# Reading a nanobody interface on peptidyl-tRNA hydrolase, mutation by mutation

The target, peptidyl-tRNA hydrolase: MKQVIAARTDIGMGQGKLAAQVAHASLNAYEYTDDRAVRRWKDEGQTKVVVKVGSERELYERSEEAKRAGLPTGLISDAGRTQLEPGTPTALAIGPAPDADVDQITGDLSLF

The starting binder, a nanobody: EVQLVESGGGLVQPGGSLRLSCAASGFRSSPYYGAWFRQAPGKEREGVSGINTGSGDTYYADSVKGRFTISSDNAKNTVYLQMNSLRPEDTAVYYCARIFLNNYGFLYPIFYNYWGKGTLVTVSS

Predicted structure:
């Protein structure tokens, strides 16, 4: 069981903001994860891996791919910039889920 | 398992009223941001209304302000949308969704992971 968090490298987030966005993404995906998967993930130490993505488009594409695969997801926006327009996506968490399932979506992405 | 179930849709004449309900089960946290979206044929899903179930703060799209009222019953884990003075333009499938309060994308459908099946609202003579 693991959770993989994809974080953008193209928008110049400071270290503190990046860390907070990764944390928000992790918790968001957790809220959508069923209790059995959460218990297994917790029993295994709540493994998390942070990886890089280079664009907003790639975050959206990976998010939709993970949703189609039935995986827990947490796509995080920066603070709402406008009420009727999409906020800037900053990070995407996938899982917790079995390692092989998460790797199908994120296995080609580089570690941060 | 997490579920969102909408109910209360139907056929109503212009000027009529409907009350939609969104019952949630299997979610692990409260409070949350509960939202209603709608999708007319051939159009994108658009935000209608939302409520922060902790603070009680509400949001309404301009097209529904003064006609629609969102509310929550935290004990029943249910969010309601009271729709008054309905117009043909309100005809759509209405979906409920919820998002964790720490996610600032709560106005945008792309950030939501779980949707109910929707409930059809038809406003016609």
């Amino acid at each position: 069981m693991k959770q993989v968090i994809a974080a953008r490298t193209d928008i110049g987030m400071g270290q503190g903001k990046l860390a907070a966005q990764v944390a928000h993404a992790s918790l968001n995906a957790y809220e959508y994860t069923d209790d059995r998967a959460v218990r297994r993930w917790k029993d295994e130490g709540q493994t998390k891996v942070v990886v890089k993505v280079g664009s907003e488009r790639e975050l959206y594409e990976r998010s939709e791919e993970a949703k189609r695969a039935g995986l827990p997801t947490g796509l995080i926006s920066d603070a709402g910039r406008t009420q009727l327009e999409p906020g800037t996506p900053t990070a995407l968490a996938i899982g917790p889920a079995p390692d092989a399932d998460v790797d199908q979506i994120t296995g080609d992405l580089s570690l941060f | 398992e997490v579920q969102l179930v909408e109910s209360g849709g139907g056929l109503v004449q212009p000027g009529g009223s409907l009350r939609l309900s969104c019952a949630a089960s299997g979610f692990r946290s409260s409070p949350y941001y509960g939202a209603w979206f709608r999708q007319a044929p051939g159009k994108e899903r658009e935000g209608v209304s939302g409520i922060n179930t902790g603070s009680g703060d509400t949001y309404y799209a301009d097209s529904v302000k003064g006609r629609f009222t969102i509310s929550s019953d935290n004990a029943k884990n249910t969010v309601y949308l009271q729709m008054n003075s309905l117009r043909p333009e309100d005809t759509a499938v209405y979906y409920c969704a919820r998002i964790f309060l720490n996610n600032y994308g709560f106005l945008y459908p792309i950030f939501y992971n779980y949707w109910g099946k929707g409930t059809l609202v038809t406003v016609s003579s």

Residues are numbered sequentially along each chain, without antibody numbering. The site includes a helix and loop carrying target Glu31, Tyr32 and Asp35, a second helix with Tyr60 and Lys67, and a strand and loop running from Thr73 to Pro86. The binder approaches mainly through CDR1 and CDR3.

Nothing here is measured in a lab: all structures and outcomes are computed predictions. Every mutation is in the binder, and each design is compared with its parent, the best design so far.

## Design 1: p.Ser29Lys

Ser29 in CDR1 hydrogen-bonds to target Glu31 through its side chain and backbone. The mutation is predicted to be affinity-neutral, so the parent stays. Lys29 finds no steady contact, but binder Ser30 now bonds to Glu31, which may compensate.

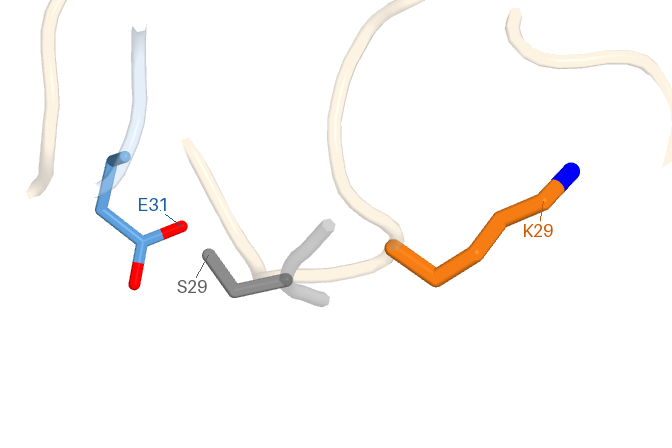
Close-up of p.Ser29Lys near target Glu31, with the old side chain gray, the new one orange and target residues blue. These views use one predicted model apiece and draw its polar contacts as dashes; the text goes by what most predictions agree on, which may be fewer bonds.

## Design 2: p.Ser29Tyr, p.Phe111Leu

Ser29 bonds to target Glu31, while Phe111 in CDR3 rests on target Leu75, Ile76, Ser77 and Pro89. In the model, the pair seems to disfavor complex formation, and no reliable pose emerges. Leucine may cover that largely nonpolar patch less fully, though either mutation could be responsible.

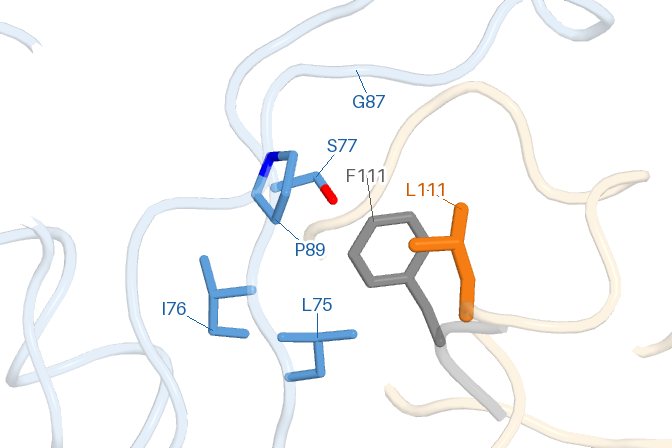
Close-up of p.Phe111Leu with target Leu75, Ile76, Ser77 and Pro89.

## Design 3: p.Gly105Arg

Gly105 in CDR3 only grazes target Ser77. The predicted call is worse, and the binder cannot be placed with confidence. Glycine takes little room and permits unusual backbone angles, so arginine may crowd the site or distort the loop.

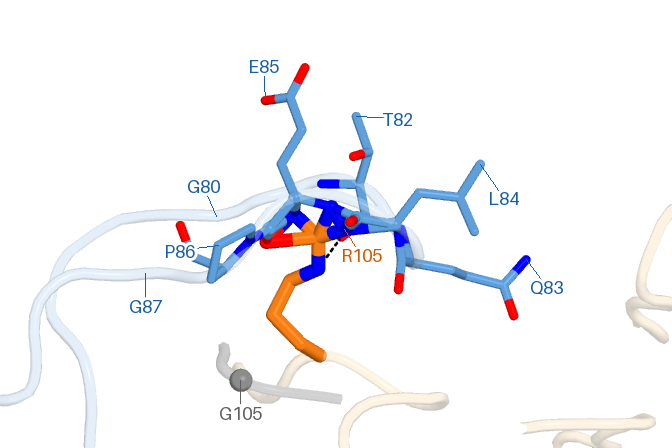
Close-up of p.Gly105Arg with target Gly80 and Thr82 through Gly87.

## Design 4: p.Ile99Thr, p.Asn103Ala

In CDR3, Ile99 brushes target Asn28 and Tyr32, while Asn103 bonds to the backbone of target Leu75 and lies against Ile76. The modelled interaction suffers, leaving no dependable pose. Alanine cannot make that side-chain bond and threonine is more polar than isoleucine, but their effects cannot be separated.

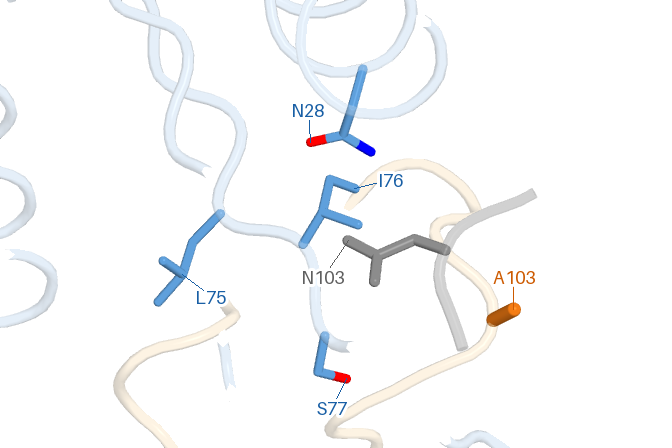
Close-up of p.Asn103Ala with target Asn28, Leu75, Ile76 and Ser77.

## Design 5: p.Phe100Thr, p.Tyr108Phe, p.Tyr112Asp

In CDR3, Phe100 leans on target Glu31, Tyr108 covers target Leu84, Glu85 and Pro86, and the Tyr112 backbone bonds to target Lys67. The variant is the weaker predicted binder, with an uncertain placement. Losing the rings at 100 and 112 could unsettle the loop, but no contacts are available to show this.

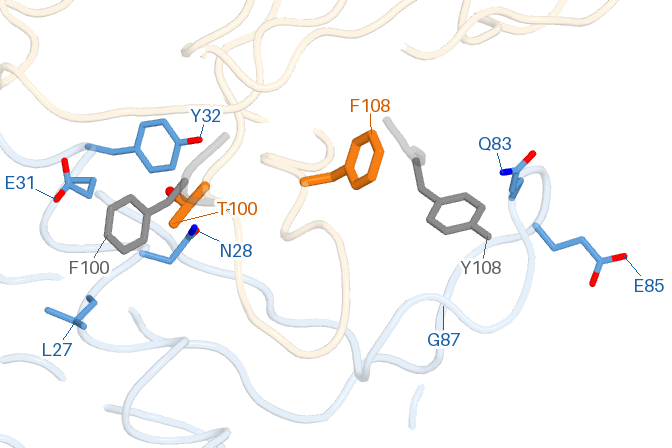
Close-up of p.Tyr108Phe and p.Phe100Thr, laid onto the parent's pose, with target Asn28, Glu31, Tyr32, Gln83 and Glu85.

## Design 6: p.Arg28Phe, p.Leu107Gln

Arg28 in CDR1 forms a salt bridge with target Asp35, lies against Tyr30 and bonds to the backbones of Tyr30 and Thr33. Leu107 in CDR3 skims target Gln83. This design is predicted to be a poorer binder than the parent and yields no trustworthy pose. Phenylalanine cannot replace arginine's polar contacts, although Gln107 may also contribute.

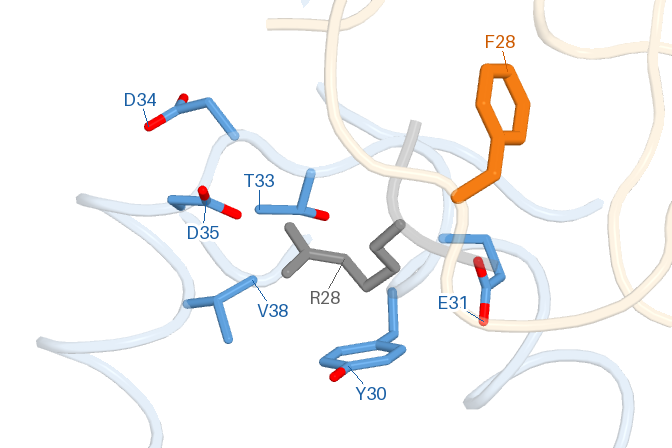
Close-up of p.Arg28Phe, laid onto the parent's pose, with target Tyr30, Glu31, Thr33 and Asp35.

## Design 7: p.Arg28Thr, p.Ser29Lys

These mutations replace both the arginine paired with target Asp35 and the serine bonded to target Glu31. Together they are predicted to be affinity-neutral, and the parent stays. Thr28 has no lasting contact, but Lys29 forms a salt bridge with Glu31, and the binder's Phe100 backbone bonds to target Tyr32. One charge pair apparently substitutes for another.

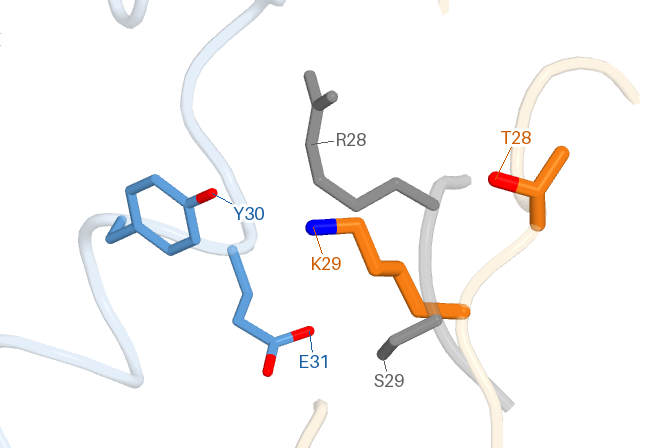
Close-up of p.Arg28Thr and p.Ser29Lys near target Tyr30 and Glu31, with the parent laid onto the new pose.

## Design 8: p.Arg28Val, p.Ser29Thr

The same positions change, facing target Asp35 and Glu31. Relative to the parent, the pair is predicted to disfavor complex formation, and no convincing pose results. Unlike design 7, this leaves neither position positively charged, which plausibly matters beside these acidic residues.

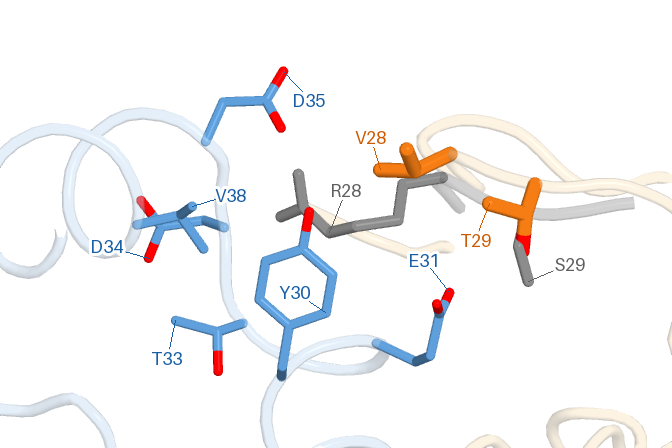
Close-up of p.Arg28Val and p.Ser29Thr, laid onto the parent's pose, with target Tyr30, Glu31 and Asp35.

## Design 9: p.Arg28Lys, p.Phe100Pro, p.Tyr104Trp

Arg28 pairs with target Asp35, Phe100 touches target Glu31, and Tyr104 in CDR3 sits on target Asp78 and Ala79. The predicted call is far better, and this design becomes the parent.

Lys28 keeps the salt bridge, Pro100 settles against target Asn28, and Trp104 extends its reach to target Thr82 and Gln83. Binder Tyr33 and the Gly105 backbone now bond to Gln83, and binder Tyr59 meets target Leu84. A broader ring and a stiffer CDR3 may help seat the binder on this loop, though the credit belongs to the set.

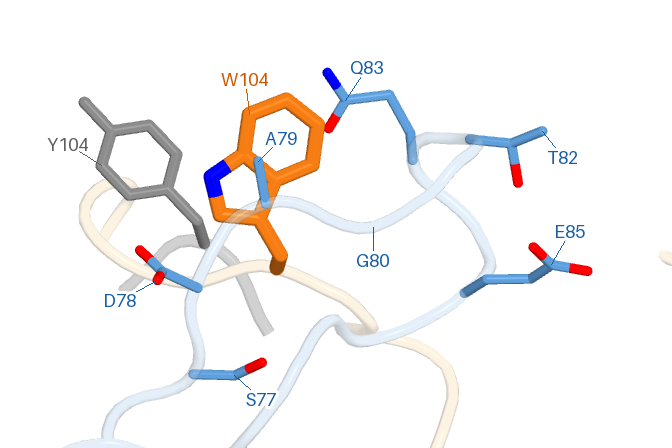
Close-up of p.Tyr104Trp with target Asp78, Ala79, Thr82 and Gln83.

## Design 10: p.Pro100Ala

Pro100 rests against target Asn28. With alanine, the predicted interaction suffers. Ala100 hardly reaches Asn28, and binder Asn113 loses its bond to the target Thr73 backbone. Proline's ring probably supplies both contact and backbone restraint.

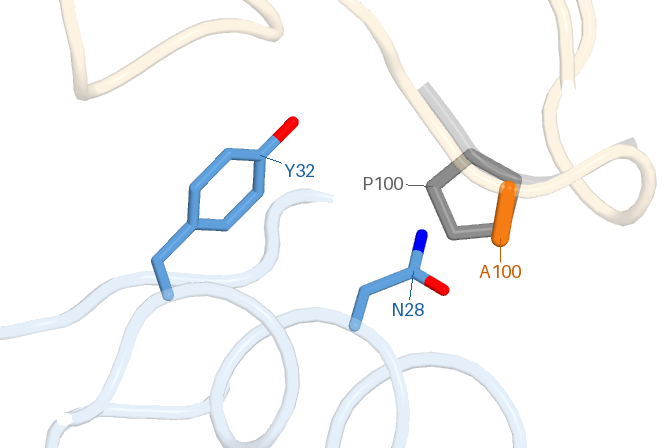
Close-up of p.Pro100Ala with target Asn28 and Tyr32.

## Design 11: p.Pro100His, p.Phe106Tyr, p.Tyr108Lys

In CDR3, Pro100 contacts target Asn28, Phe106 covers target Gln83 and Leu84, and Tyr108 lies on target Pro86. The variant is by far the weaker predicted binder and has no credible pose. Removing proline fits the loss in design 10, and lysine may be a poor substitute for a ring on Pro86, but no cause is isolated.

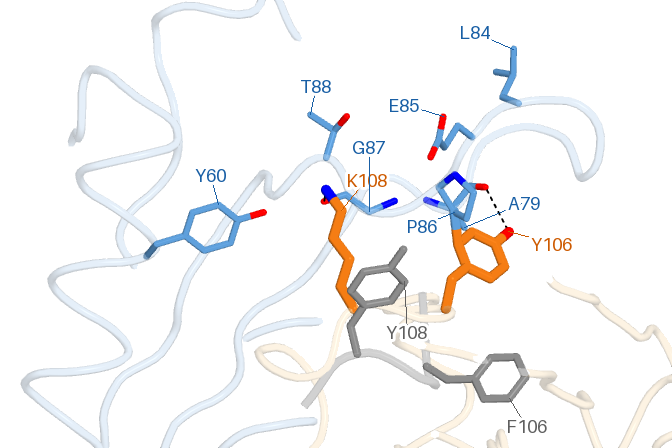
Close-up of p.Phe106Tyr and p.Tyr108Lys with target Tyr60, Ala79, Leu84, Glu85 and Pro86.

## Design 12: p.Tyr59Ile

Tyr59 in CDR2 lies against target Gln83 and Leu84. The prediction suggests a poorer binder than the parent. Ile59 keeps only Gln83, binder Tyr33 loses its bond to that residue, and Trp104 loses target Thr82 and Gln83. Despite small gains elsewhere, the shorter side chain seems to loosen the whole cluster.

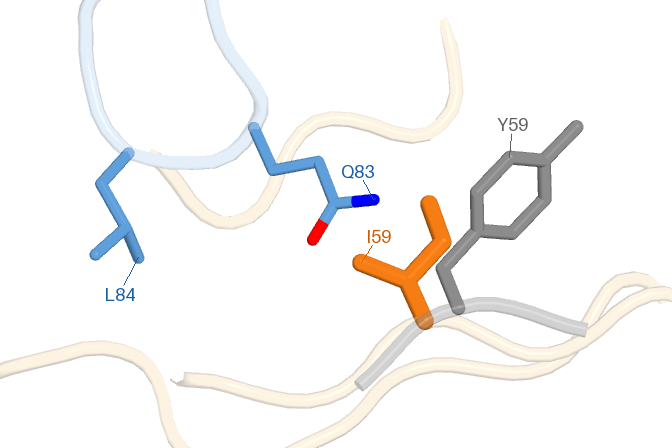
Close-up of p.Tyr59Ile with target Gln83 and Leu84.

## Design 13: p.Trp104Asp, p.Asn113Gln

Trp104 spans target Asp78, Ala79, Thr82 and Gln83. Asn113 in CDR3 bonds to target Thr73 and touches Tyr32 and Lys67. The pair is predicted to be affinity-reducing.

Gln113 keeps the bonds to Thr73 and adds the target Leu71 backbone. Asp104, however, touches only Ala79, and binder Tyr33 and Tyr59 let go of the target loop. The missing tryptophan is the likelier cause, though it is not tested alone.

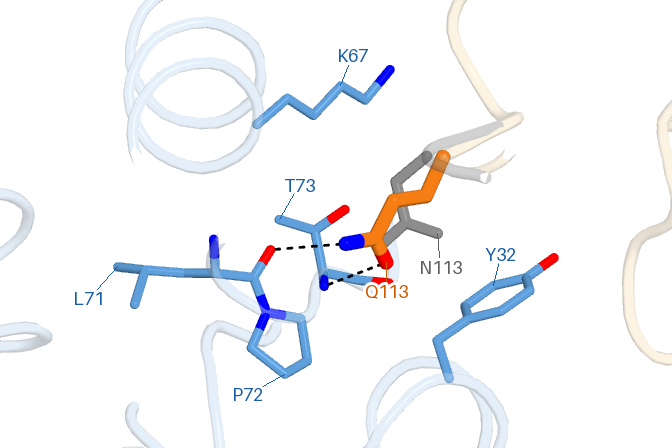
Close-up of p.Asn113Gln with target Tyr32, Lys67, Leu71, Pro72 and Thr73.

## Design 14: p.Lys28Trp, p.Tyr59Ser

Lys28 pairs with target Asp35, and Tyr59 contacts target Gln83 and Leu84. The computed result suggests that these mutations disfavor complex formation. Trp28 lies on target Glu31 and Tyr32 without a salt bridge, and Ser59 makes no stable contact. Binder Tyr33 again loses Gln83, so both regions may be weakened.

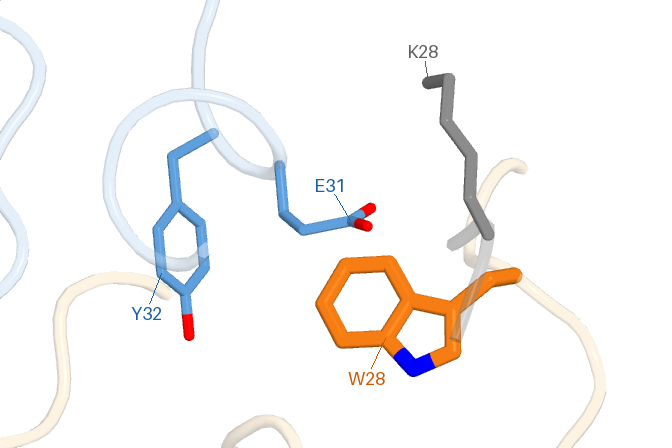
Close-up of p.Lys28Trp near target Glu31 and Tyr32, with the parent laid onto the new pose.

## Design 15: p.Ser29Ile, p.Tyr33His, p.Tyr114Ala

In CDR1, Ser29 bonds to target Glu31 and Tyr33 to target Gln83, while Tyr114 in CDR3 rests on target Tyr32. The predicted call is far worse. None of the replacements holds a contact, the binder shifts, and its Phe27 also leaves Tyr32. New packing by binder Ile110 and Phe111 apparently cannot offset losing several anchors at once.

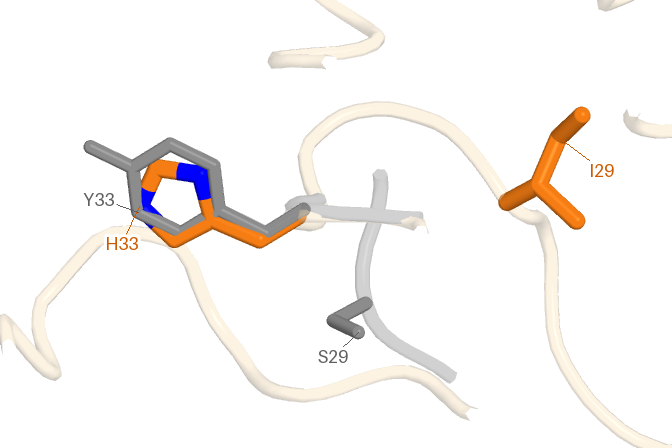
Close-up of p.Ser29Ile and p.Tyr33His, with the parent laid onto the new pose and no target residue near enough to draw.

## Design 16: p.Tyr33Ser, p.Gly105Thr, p.Ile110Val

Tyr33 and the Gly105 backbone both bond to target Gln83. Ile110 in CDR3 touches target Tyr60 and bonds through its backbone to Lys67. The modelled interaction suffers greatly, and the pose is unresolved. As in design 3, a side chain at 105 may be hard to accommodate, though shortening residues 33 and 110 could matter too.

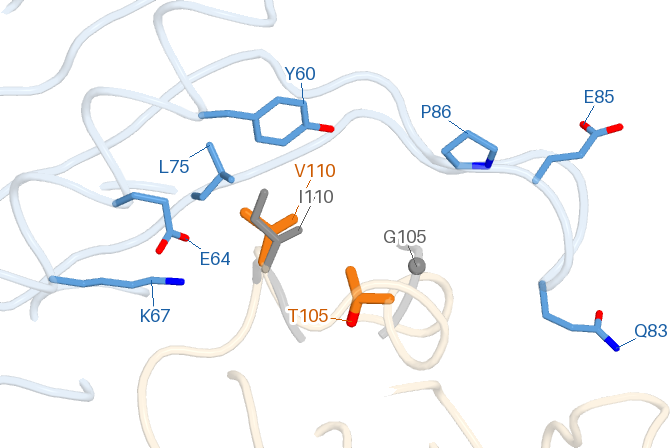
Close-up of p.Ile110Val and p.Gly105Thr with target Tyr60, Glu64, Lys67, Leu75 and Gln83.

## Design 17: p.Asn113Gly

Asn113 bonds to target Thr73 and sits against Tyr32 and Lys67. The glycine variant is the stronger predicted binder and becomes the parent.

Gly113 makes only glancing contact. However, framework Val2 now meets target Tyr32 and bonds through its backbone to Asp34, and binder Pro100 reaches target Glu31, while Tyr59 loses Gln83. Removing the side chain may let the binder settle closer to the helix, outweighing the lost hydrogen bonds.

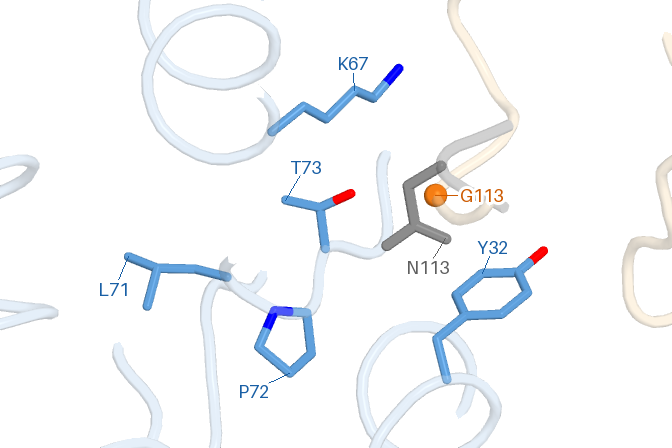
Close-up of p.Asn113Gly with target Tyr32, Lys67 and Thr73.

## Design 18: p.Asn103Thr, p.Tyr108Trp

Asn103 bonds to the backbones of target Leu75 and Ser77 and touches Ile76, while Tyr108 rests on target Pro86. This design is predicted to be a better binder than the parent and replaces it.

Thr103 only brushes target Asn28 and Gln83, so asparagine's bonds appear dispensable here. Trp108 keeps Pro86 and bonds to the target Leu84 backbone, and binder Trp104 now reaches Pro86 too. The indole, with its broad face and hydrogen-bond donor, plausibly suits this loop, but neither mutation is tested alone.

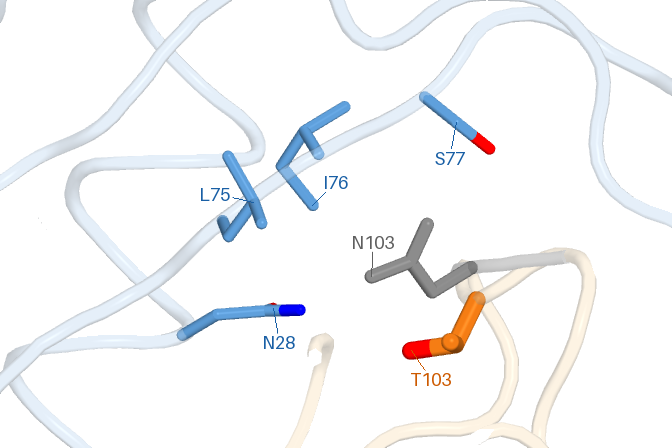
Close-up of p.Asn103Thr with target Asn28, Leu75, Ile76 and Ser77.

## Design 19: p.Gly26Glu

Gly26 in CDR1 has no regular contact with the target. The mutation is predicted to be strongly affinity-reducing, so the parent stays. Glu26 presses against target Asp35, and binder Val2 loses its bond to target Asp34. Repulsion between like charges is the likely reason.

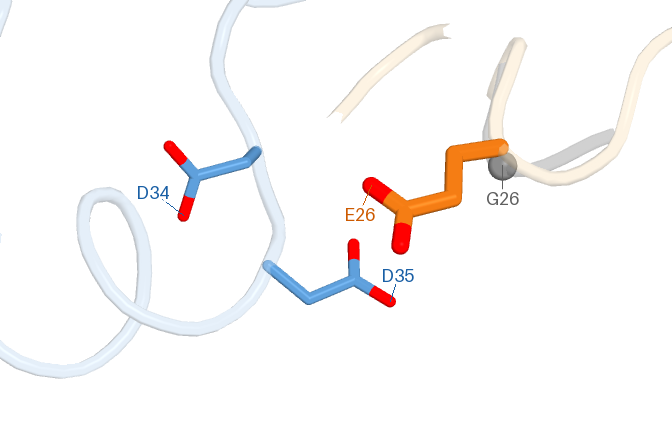
Close-up of p.Gly26Glu with target Asp34 and Asp35.

## The best design

Design 18 is the best overall, predicted to bind far better than the start, with a confidently modelled interface. It carries p.Arg28Lys, p.Phe100Pro, p.Asn103Thr, p.Tyr104Trp, p.Tyr108Trp and p.Asn113Gly.

Its sequence: EVQLVESGGGLVQPGGSLRLSCAASGFKSSPYYGAWFRQAPGKEREGVSGINTGSGDTYYADSVKGRFTISSDNAKNTVYLQMNSLRPEDTAVYYCARIPLNTWGFLWPIFYGYWGKGTLVTVSS

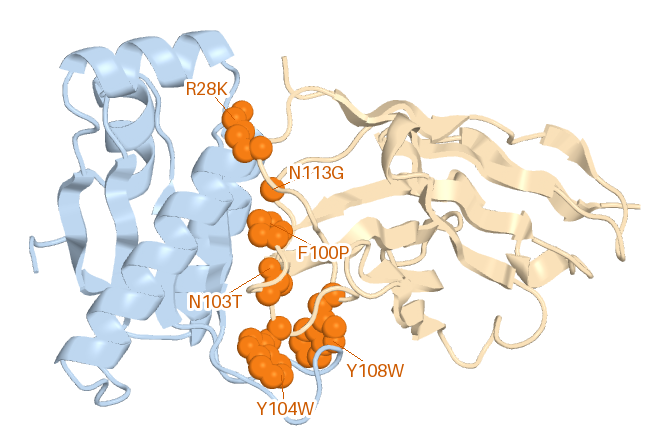
The whole final complex, with the target pale blue, the binder pale orange and side chains that differ from the start as orange spheres.

## What this target wants

Near target Glu31 and Asp35, the predictions favor a positive charge in CDR1, with Lys28 in the best design and Ser29 bonding alongside it. Around target Tyr32, the model places binder Val2, Phe27 and Tyr114, and it prefers glycine to asparagine at 113. Against target Asn28, it prefers proline to alanine at binder position 100.

On the target loop from Asp78 to Pro86, the predictions favor aromatic side chains: binder Trp104, Trp108 and Phe106, supported by Tyr33 and Tyr59, with Gly105 bonding backbone to backbone with target Gln83. Binder Ile110 and Phe111 provide nonpolar cover around target Leu75. Many of these preferences rest on mutations made together.

The predictions argue against an acidic residue at binder position 26, a side chain at 105, smaller residues at 59, and stripping the positive charge from both 28 and 29.